What makes a three-helix minibinder better against LolA? A mutation-by-mutation walkthrough

The target is the outer membrane lipoprotein carrier protein LolA from Euryhalocaulis, and the binder is a 70-residue minibinder.

Target sequence: MKALYSLCLLLLVPQAAHSNDIAALEAAISDAEARLEDHESTRFSFRKTIEQPDVRVVLRYDPSQKPPWSVIGEETDAAEAASRSHNESLAGAEEPPDRDALITDPRRLLTAGETDFLREEDGAWVYNFDLKEGVEMAGGGERADITRYLDGEVFVDKESGRLSGMRFFAPEPFKPAPVAKVKEMNVRIDFAPVDGGEGPLVSVREETKVSGSAMFQNFSEQSTTTYSGFEMVETAPE
Starting binder sequence: SDDDEKALEKGKDFMKSFFSAFVGSSEEFFDSFYDDLKDVLKKKGIDATNEPTLIKTFVSYLFLYIKVQR

The two are predicted to dock like this:
Amino acid sequence: MKALYSLCLLLLVPQAAHSNDIAALEAAISDAEARLEDHESTRFSFRKTIEQPDVRVVLRYDPSQKPPWSVIGEETDAAEAASRSHNESLAGAEEPPDRDALITDPRRLLTAGETDFLREEDGAWVYNFDLKEGVEMAGGGERADITRYLDGEVFVDKESGRLSGMRFFAPEPFKPAPVAKVKEMNVRIDFAPVDGGEGPLVSVREETKVSGSAMFQNFSEQSTTTYSGFEMVETAPE
Amino acid sequence: SDDDEKALEKGKDFMKSFFSAFVGSSEEFFDSFYDDLKDVLKKKGIDATNEPTLIKTFVSYLFLYIKVQR
Repeated sequence: MKALYSLCLLLLVPQAAHSNDIAALEAAISDAEARLEDHESTRFSFRKTIEQPDVRVVLRYDPSQKPPWSVIGEETDAAEAASRSHNESLAGAEEPPDRDALITDPRRLLTAGETDFLREEDGAWVYNFDLKEGVEMAGGGERADITRYLDGEVFVDKESGRLSGMRFFAPEPFKPAPVAKVKEMNVRIDFAPVDGGEGPLVSVREETKVSGSAMFQNFSEQSTTTYSGFEMVETAPE
Repeated sequence: SDDDEKALEKGKDFMKSFFSAFVGSSEEFFDSFYDDLKDVLKKKGIDATNEPTLIKTFVSYLFLYIKVQR
């Protein structure tokens, strides 16, 4: 006995979403915007952990405190210097640290040029985005010179449909200065809802790897920054 | 010391060029970073006349600075 039609049923496996579908990215951006609109007045305290091979710094930001940055891990010279530097930088900052951790203008991340689907990776749809060159704002909002050597990618989680991360990387080695070479550069930023649910998207982890040589000295820098322990502090008064 | 200051000044053009590639061209930002670097070297007792150690300290501090200034 033969079941010729049974083989066709195995071919009914659901197809993945259309691989070049910008609509999924637009929906993810719209979701991020909606989450922000629901929390425009919300302020947060949080922990910031900076880790390098020989360095661990744990800071707390609390907008109700003065100064708002403090060391909450081991009180090393590096931790005290980082806390002081964070507090000193507030005077020149455009946004307070808790607002800066939010994904506040997701459409600006995908400003000029073409945005195309690239690939699926680890359960995410990956799209290119152009790193905007600062030609139009010389010095004032211009990205660093190395942005011309970098590619940008944005990630949309397939299961949730949310913005899940972005990446900046050098597709090939480059020379940022006459007696220097960058062999590898990769920055990965991960996003998640601040409360694991309906809250605004925040950066939760940033991983940086840069290696090369400068003045004939090899360097390899790796660091991880994590943002955790977000707690609501207050909402806008009436 | 005079020897430390001379070694730092000798490498300043390179450090400024390398800094600008990662942070962008700004006299104010570089001058602030450079003053902080001098303080780091002093507090850690690092001999600025040792060029390999100076460059490694500069690169490590630059990437820490970038993480802080974001």

All the structures here, and every change in binding, are computed predictions, not measurements.

Trial 1 is F63T/L64F, made on the starting design. Both residues sit on the binder's third helix. Phe63 packs against the target's Val210 and Glu221, while Leu64 only grazes the target's Gln52. The double mutant ranks far worse, so the starting design remains the current lead. The model no longer settles on a trustworthy placement for the binder, so there are no new contacts to read. Thr is much smaller than Phe and fills less greasy space, which may be part of the problem, but the two mutations came together and can't be separated here.

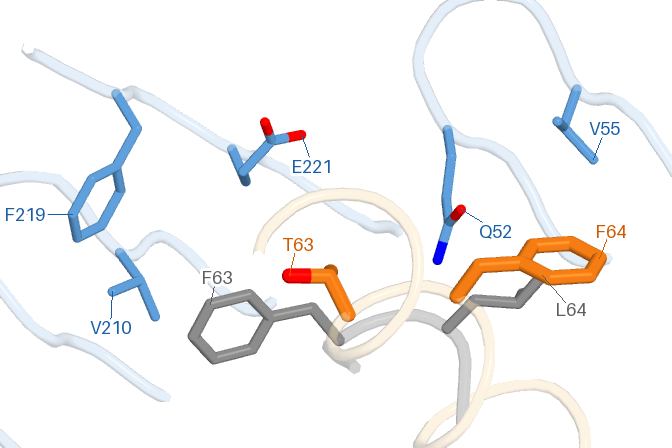
Close-up of F63T/L64F, with the old side chains gray, the new ones orange and the target's Gln52, Val55, Val210, Phe219 and Glu221 blue. Here and below, any dashes link polar atoms that lie close in one sampled model; only those that persist from model to model count as bonds in the text.

Trial 2 is D4I/K56L. Asp4, near the start of helix 1, has no lasting contact with the target. Lys56, on helix 3, lies against the target's Gln217. This pair is predicted to impair binding badly, and the current lead stays. Again the pose can't be trusted. One possible reason is that Leu puts a greasy side chain beside a polar Gln where a charged one had been, though D4I could also contribute.

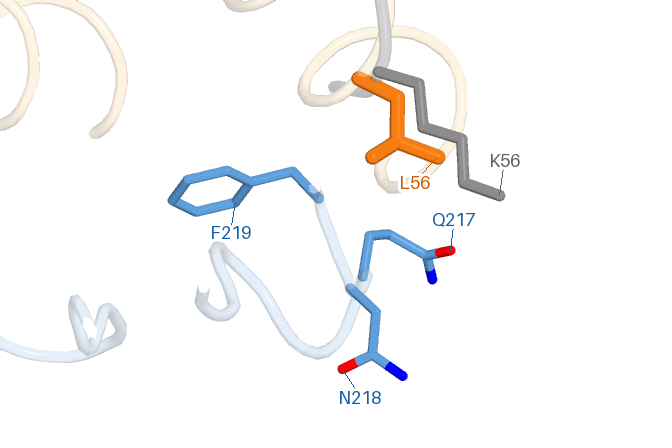
Close-up of K56L, laid onto the earlier design's pose, with the target's Gln217, Asn218 and Phe219.

Trial 3 is a single mutation, S60K. Ser60 is on helix 3 and hydrogen-bonds to the target's Glu221. On charge alone, a Lys facing a Glu sounds attractive. By the model, though, the mutant is far less likely to bind, and it isn't carried forward. No reliable pose comes back, so the contacts can't say why. Size is a reasonable suspect, since Lys is much longer than Ser.

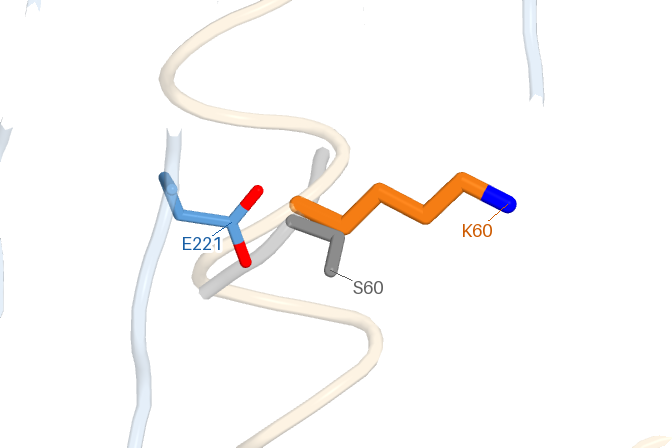
Close-up of S60K, laid onto the earlier design's pose, with the target's Glu221.

Trial 4 is K67Q. Lys67, further along helix 3, is busy: it forms a salt bridge with the target's Glu206 and hydrogen bonds to the target's Thr208, Ser223 and Thr225. The mutant ranks far higher than the current lead and replaces it. Gln67 now packs on the target's Ser223. Next door, the binder's Val68 gains packing on the target's Ala82 and a backbone hydrogen bond to the target's His86, while the binder's Arg70 loses its salt bridge with Glu206. Counting contacts would not have predicted this gain. Perhaps a neutral, polar side chain simply suits the Ser and Thr hydroxyls here better than a full charge does.

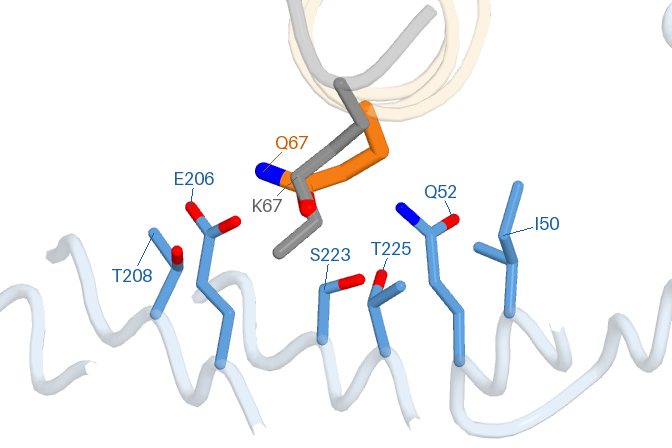
Close-up of K67Q, with the target's Ile50, Gln52, Glu206, Thr208, Ser223 and Thr225.

Trial 5 is S25K, on the new lead. Ser25 sits in the loop between the binder's first two helices and just brushes the target's Glu142. The mutation is predicted to impair binding by a large margin, so K67Q alone remains the current lead. The odd part is that Lys25 does find a partner, packing on the target's Asp145 and forming a salt bridge with it. The contacts don't explain the drop; a new salt bridge is evidently no guarantee of a better rank.

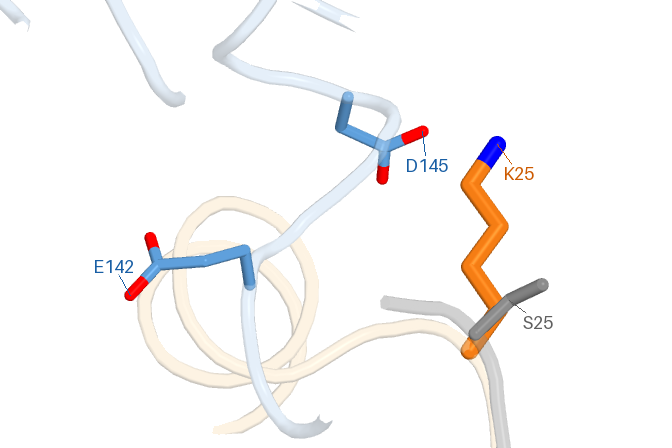
Close-up of S25K, with the target's Glu142 and Asp145.

Trial 6 combines two mutations already seen, S25K/S60K. In the current lead, Ser25 brushes the target's Glu142 and Ser60 comes only lightly near the target's Glu221. The pair ranks far worse and is dropped. The model gives no dependable pose, so the damage can't be divided between the two Lys residues. Both are much bulkier than the Ser they replace.

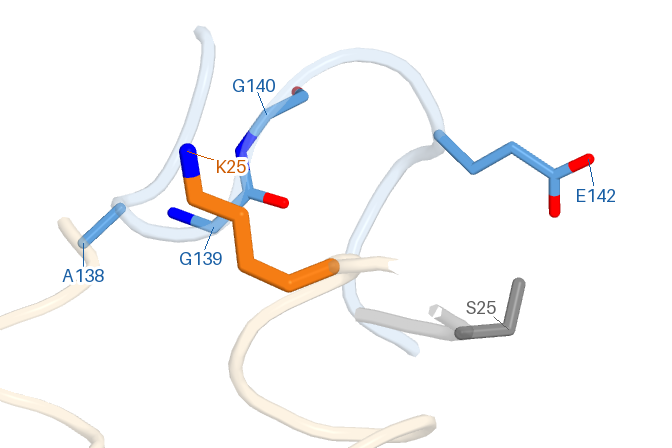
Close-up of S25K, laid onto the earlier design's pose, with the target's Ala138, Gly139, Gly140 and Glu142.

Trial 7 is S25K/S26N, two neighbors in that same loop. Ser25 brushes the target's Glu142, and Ser26 has no lasting contact. By the model this version is less likely to bind, and the current lead holds. Lys25 still only brushes Glu142, and Asn26 touches nothing steadily. Elsewhere, the binder's Val68 loses its packing on the target's Ala82. The loop contacts hardly change, so they don't account for the result.

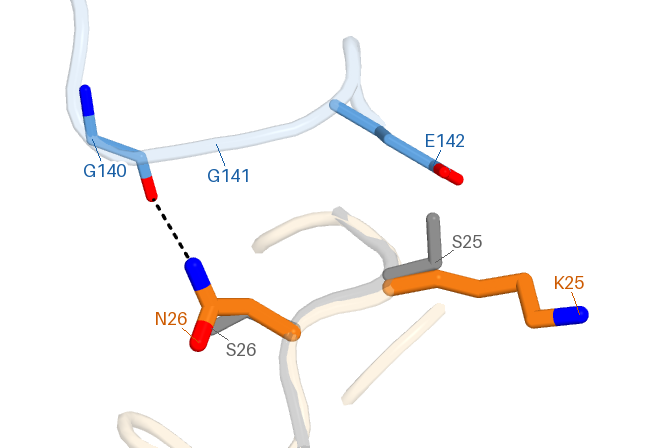
Close-up of S25K/S26N, with the target's Gly140, Gly141 and Glu142.

Trial 8 is S26N/V59I. Ser26 makes no steady contact, while Val59, on helix 3, packs on the target's Phe219. This one ranks better and becomes the current lead, now carrying K67Q, S26N and V59I. Ile59 keeps Phe219 and also packs against the target's Glu221, and Asn26 grazes the target's Gly140. Other binder residues gain packing too: Phe22 on the target's Val210, Phe29 on Gly140 and Asp36 on Ala81. In exchange, Leu64 loses Gln52 and Val68 loses its backbone hydrogen bond to His86. The slightly larger Ile may fill the space by Phe219 better, but S26N came along, so the credit stays shared.

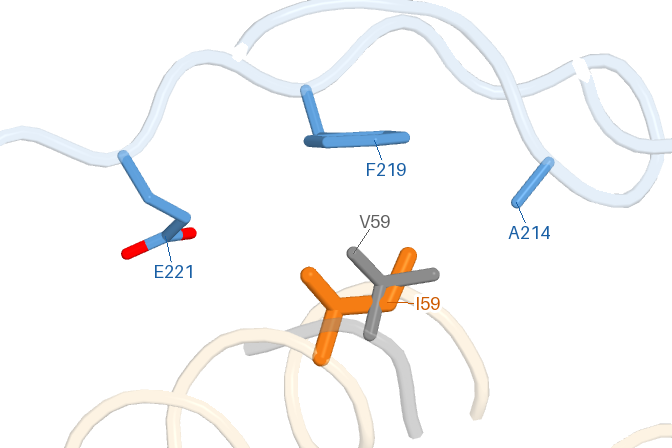
Close-up of V59I, with the target's Ala214, Phe219 and Glu221.

Trial 9 is S25K/K56L. In this lead Ser25 has no steady target contact, and Lys56 still lies against the target's Gln217. The double mutant is predicted to be a much poorer binder, and the lead is unchanged. No pose is reliable enough to interpret. A greasy Leu beside polar Gln217 may again be a poor match, with S25K as a possible accomplice.

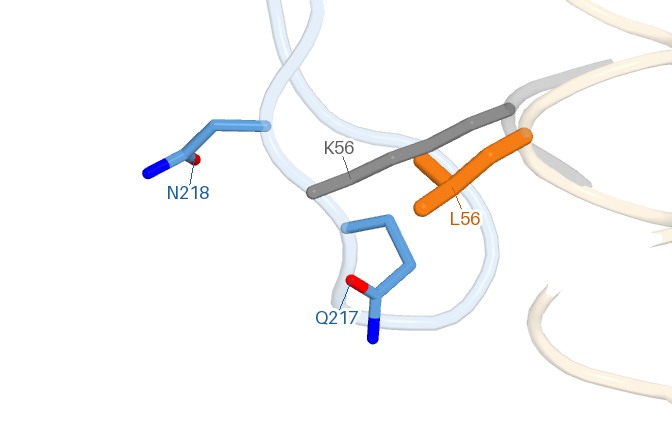
Close-up of K56L, laid onto the earlier design's pose, with the target's Gln217 and Asn218.

Trial 10 is S60K/L64F. Ser60 hydrogen-bonds to the target's Glu221, and Leu64 packs on the target's Ala78. The pair ranks lower than the current lead, which stays. Locally it looks busy: Lys60 packs on Glu221, and Phe64 spreads over the target's Gln52, Val55, Val57 and Ala78. The binder's Val68 regains its backbone hydrogen bond to His86, and its Gln69 makes a hydrogen bond to Ser85. But Phe22 loses Val210, and Asp36 loses both its packing on Ala81 and its salt bridge with the target's Arg84. Perhaps the larger side chains gain local contact at the expense of the fit elsewhere.

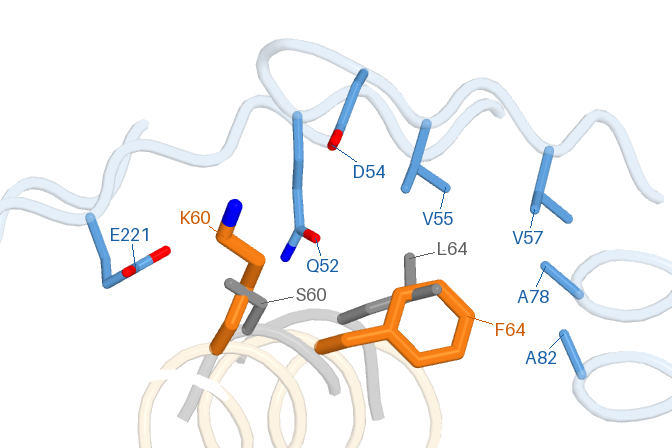
Close-up of S60K/L64F, with the target's Gln52, Asp54, Val55, Val57, Ala78, Ala82 and Glu221.

Trial 11 brings back S25K/S60K, this time on the improved lead. Ser25 has no steady contact, and Ser60 hydrogen-bonds to the target's Glu221. The result ranks worse, and the lead is kept. Lys25 brushes the target's Glu142, and Lys60 forms a salt bridge with the target's Asp54 rather than with Glu221. There are gains, with the binder's Phe18 packing on Ala177, Asn26 hydrogen-bonding to the backbone of Gly140 and Gln69 to Ser85. The losses are Phe22's packing on Val210 and both of Asp36's contacts, with Ala81 and Arg84. The long Lys at 60 may reach past the spot where Ser fits.

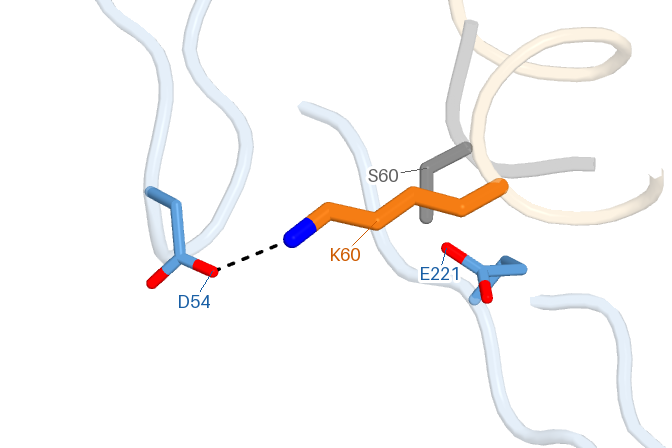
Close-up of S60K, with the target's Asp54 and Glu221.

Trial 12 is K56L/S60K, both on helix 3. Lys56 packs on the target's Gln217, and Ser60 hydrogen-bonds to the target's Glu221. By the model, this combination is far less likely to bind, and it goes no further. The pose is too uncertain to read. The pair trades a charged residue for a greasy one and a small residue for a long one, and this trial can't say which swap costs more.

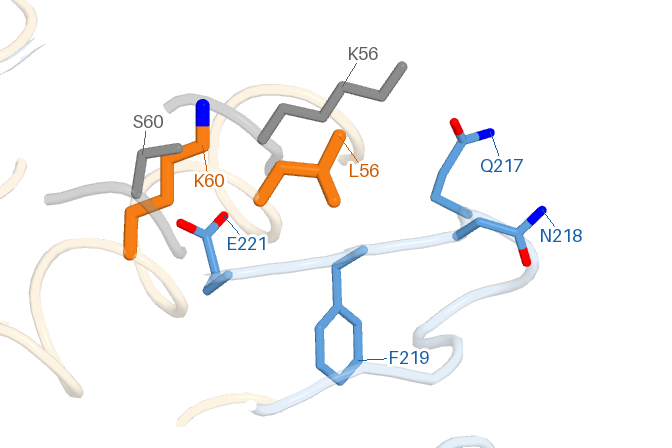
Close-up of K56L/S60K, with the target's Gln217, Asn218, Phe219 and Glu221.

Trial 13 tests L64F by itself. Leu64 packs on the target's Ala78. The mutant is predicted to impair binding, and the current lead stands. Phe64 keeps Ala78 and adds the target's Val55, yet three binder residues lose packing: Asp36 on Ala81, Tyr61 on Ala78 and Tyr65 on Ala82. A bulky aromatic ring may crowd this small, Ala-lined patch.

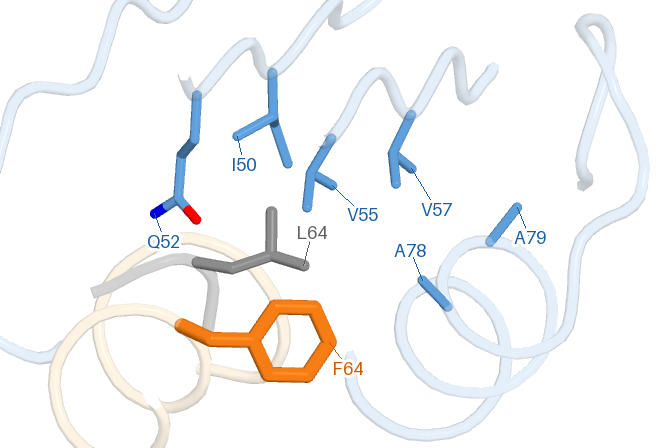
Close-up of L64F, with the target's Ile50, Gln52, Val55, Val57, Ala78 and Ala79.

Trial 14 is F14M/Q69T. Phe14, on helix 1, packs on the target's Ala180, Ala214 and Met215. Gln69, near the end of helix 3, hydrogen-bonds through its side chain to the backbone of the target's Ala82 and to His86, and also packs on His86. The double mutant ranks far lower, so neither change is kept. Met14 holds on to Met215 only, and Thr69 merely grazes Ser85 and Ala138. Leu64 picks up Gln52, but Ala21 loses its backbone hydrogen bond with Asp145, Phe22 loses Val210 and Asp36 loses Ala81. Both swaps give up contacts, and Thr is shorter than Gln, but the blame can't be split.

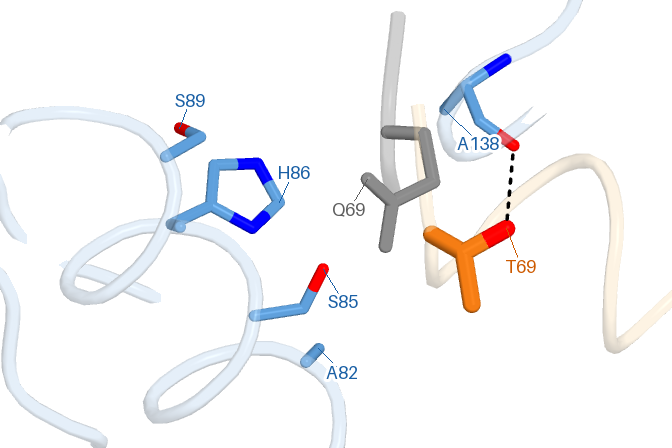
Close-up of Q69T, with the target's Ala82, Ser85, His86, Ser89 and Ala138.

Trial 15 is A21V/I59V. Ala21, on helix 1, packs on the target's Pro176 and makes backbone-to-backbone hydrogen bonds with Asp145 and Ile146. Ile59 packs on the target's Phe219 and Glu221. This version ranks far worse, and the lead is unchanged. Val21 packs on Ile146, Tyr149 and Pro176 but no longer makes those backbone hydrogen bonds, and Val59 is back to Phe219 alone. Phe14 gains Ala177, Gln67 a hydrogen bond to Thr208 and Val68 packing on His86, while Phe22 loses Val210, Phe29 loses Gly140 and Asp36 loses Ala81. The bulkier Val21 may hold the helix off the target's backbone, though I59V could matter as well.

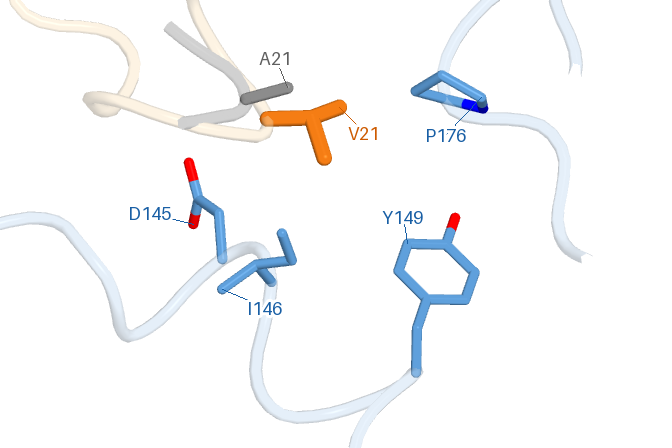
Close-up of A21V, with the target's Asp145, Ile146, Tyr149 and Pro176.

Trial 16 is E51A/P52L, at the start of helix 3. Glu51 just grazes the target's Met215, and Pro52 packs on the target's Gln217. The pair is predicted to weaken binding severely and is not adopted. No trustworthy pose emerges, so the contacts are silent. Pro is far more rigid than Leu, so losing it may matter at a helix start, but E51A is not ruled out.

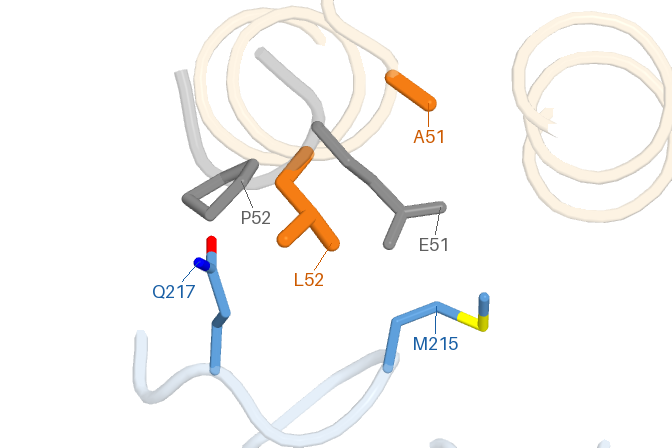
Close-up of E51A/P52L, with the target's Met215 and Gln217.

Trial 17 is Q69N. Gln69 has the same contacts as before: side-chain hydrogen bonds to the backbone of the target's Ala82 and to His86, plus packing on His86. The mutant ranks worse, and Gln stays. Asn69 hydrogen-bonds to the target's Ser85 instead. Leu64 gains Gln52 and Val68 a backbone hydrogen bond to His86, while Phe22 loses Val210, Asp36 loses Ala81 and Tyr61 loses Ala78. Asn has the same chemistry as Gln on a shorter arm, so reach is the likely issue.

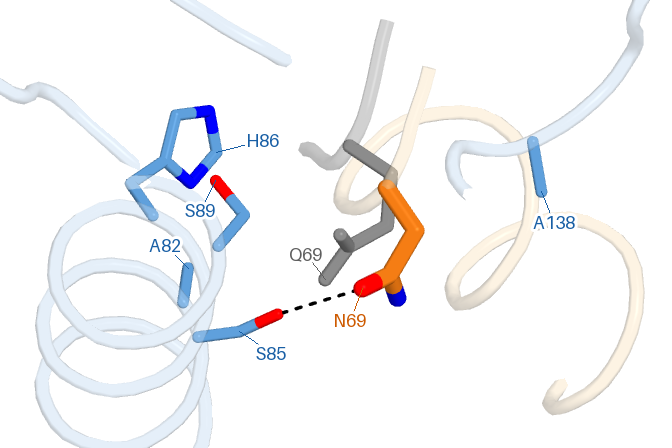
Close-up of Q69N, with the target's Ala82, Ser85, His86, Ser89 and Ala138.

Trial 18 is K56L alone. Lys56 packs on the target's Gln217. Even without a partner mutation, it is far less likely to bind, by the model, and the current lead survives. The pose is again unreliable. This fits the idea that a greasy side chain is a poor match beside polar Gln217.

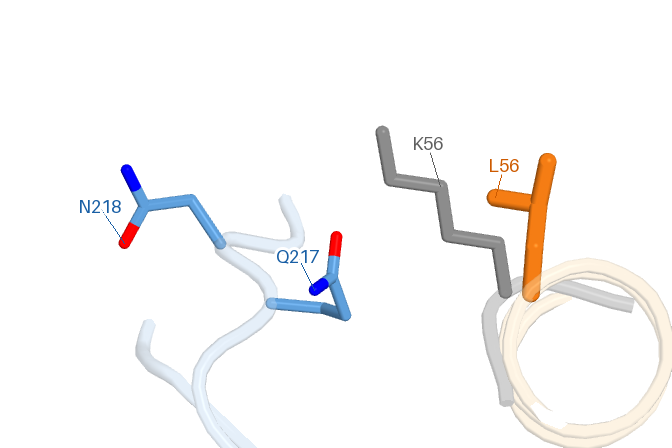
Close-up of K56L, laid onto the earlier design's pose, with the target's Gln217 and Asn218.

The overall best is therefore the design from trial 8, which carries S26N/V59I/K67Q relative to the start and ranks far better than it.

Final binder sequence: SDDDEKALEKGKDFMKSFFSAFVGSNEEFFDSFYDDLKDVLKKKGIDATNEPTLIKTFISYLFLYIQVQR

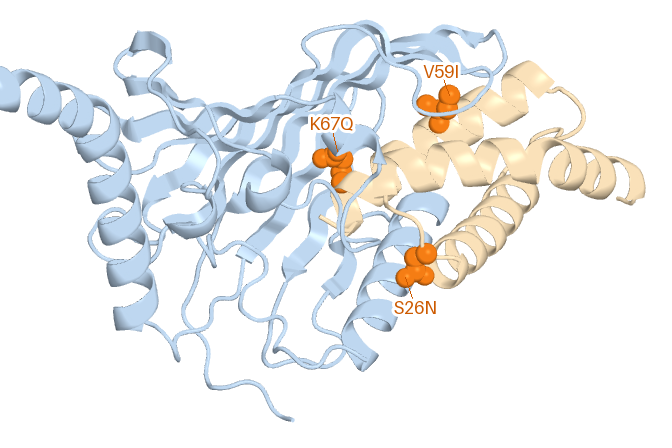
The whole final complex, with the target pale blue, the binder pale orange and the side chains that differ from the start shown as orange spheres.

So what does this target want from a binder? The predictions favor a greasy face built from helices 1 and 3. Phe14, Phe18 and Phe22 cover the target's Ala180, Ala214, Met215, Pro176, Ile146 and Met185, while Ile55, Ile59 and Phe63 cover Met215, Phe219 and Val210. Keep large hydrophobic side chains there; the swaps to smaller or slimmer ones at 14, 59 and 63 all ranked far worse, though each came with a second mutation. Keep Ala21 small, with the same caveat.

Around that face, the needs are specific. Position 67 favors neutral Gln over Lys, the clearest single gain. Position 69 wants the full length of Gln, since Asn alone ranks worse. Position 56 should stay Lys, not Leu. Position 60 should stay a small Ser, as Lys never helps, alone or in company. Position 64 prefers Leu to Phe. Pro52 and Glu51 are best left alone, though they were only changed together.

Above all, avoid adding Lys at 25 or 60 just because acidic target residues are close by. New salt bridges did appear at both positions, and the designs still ranked lower.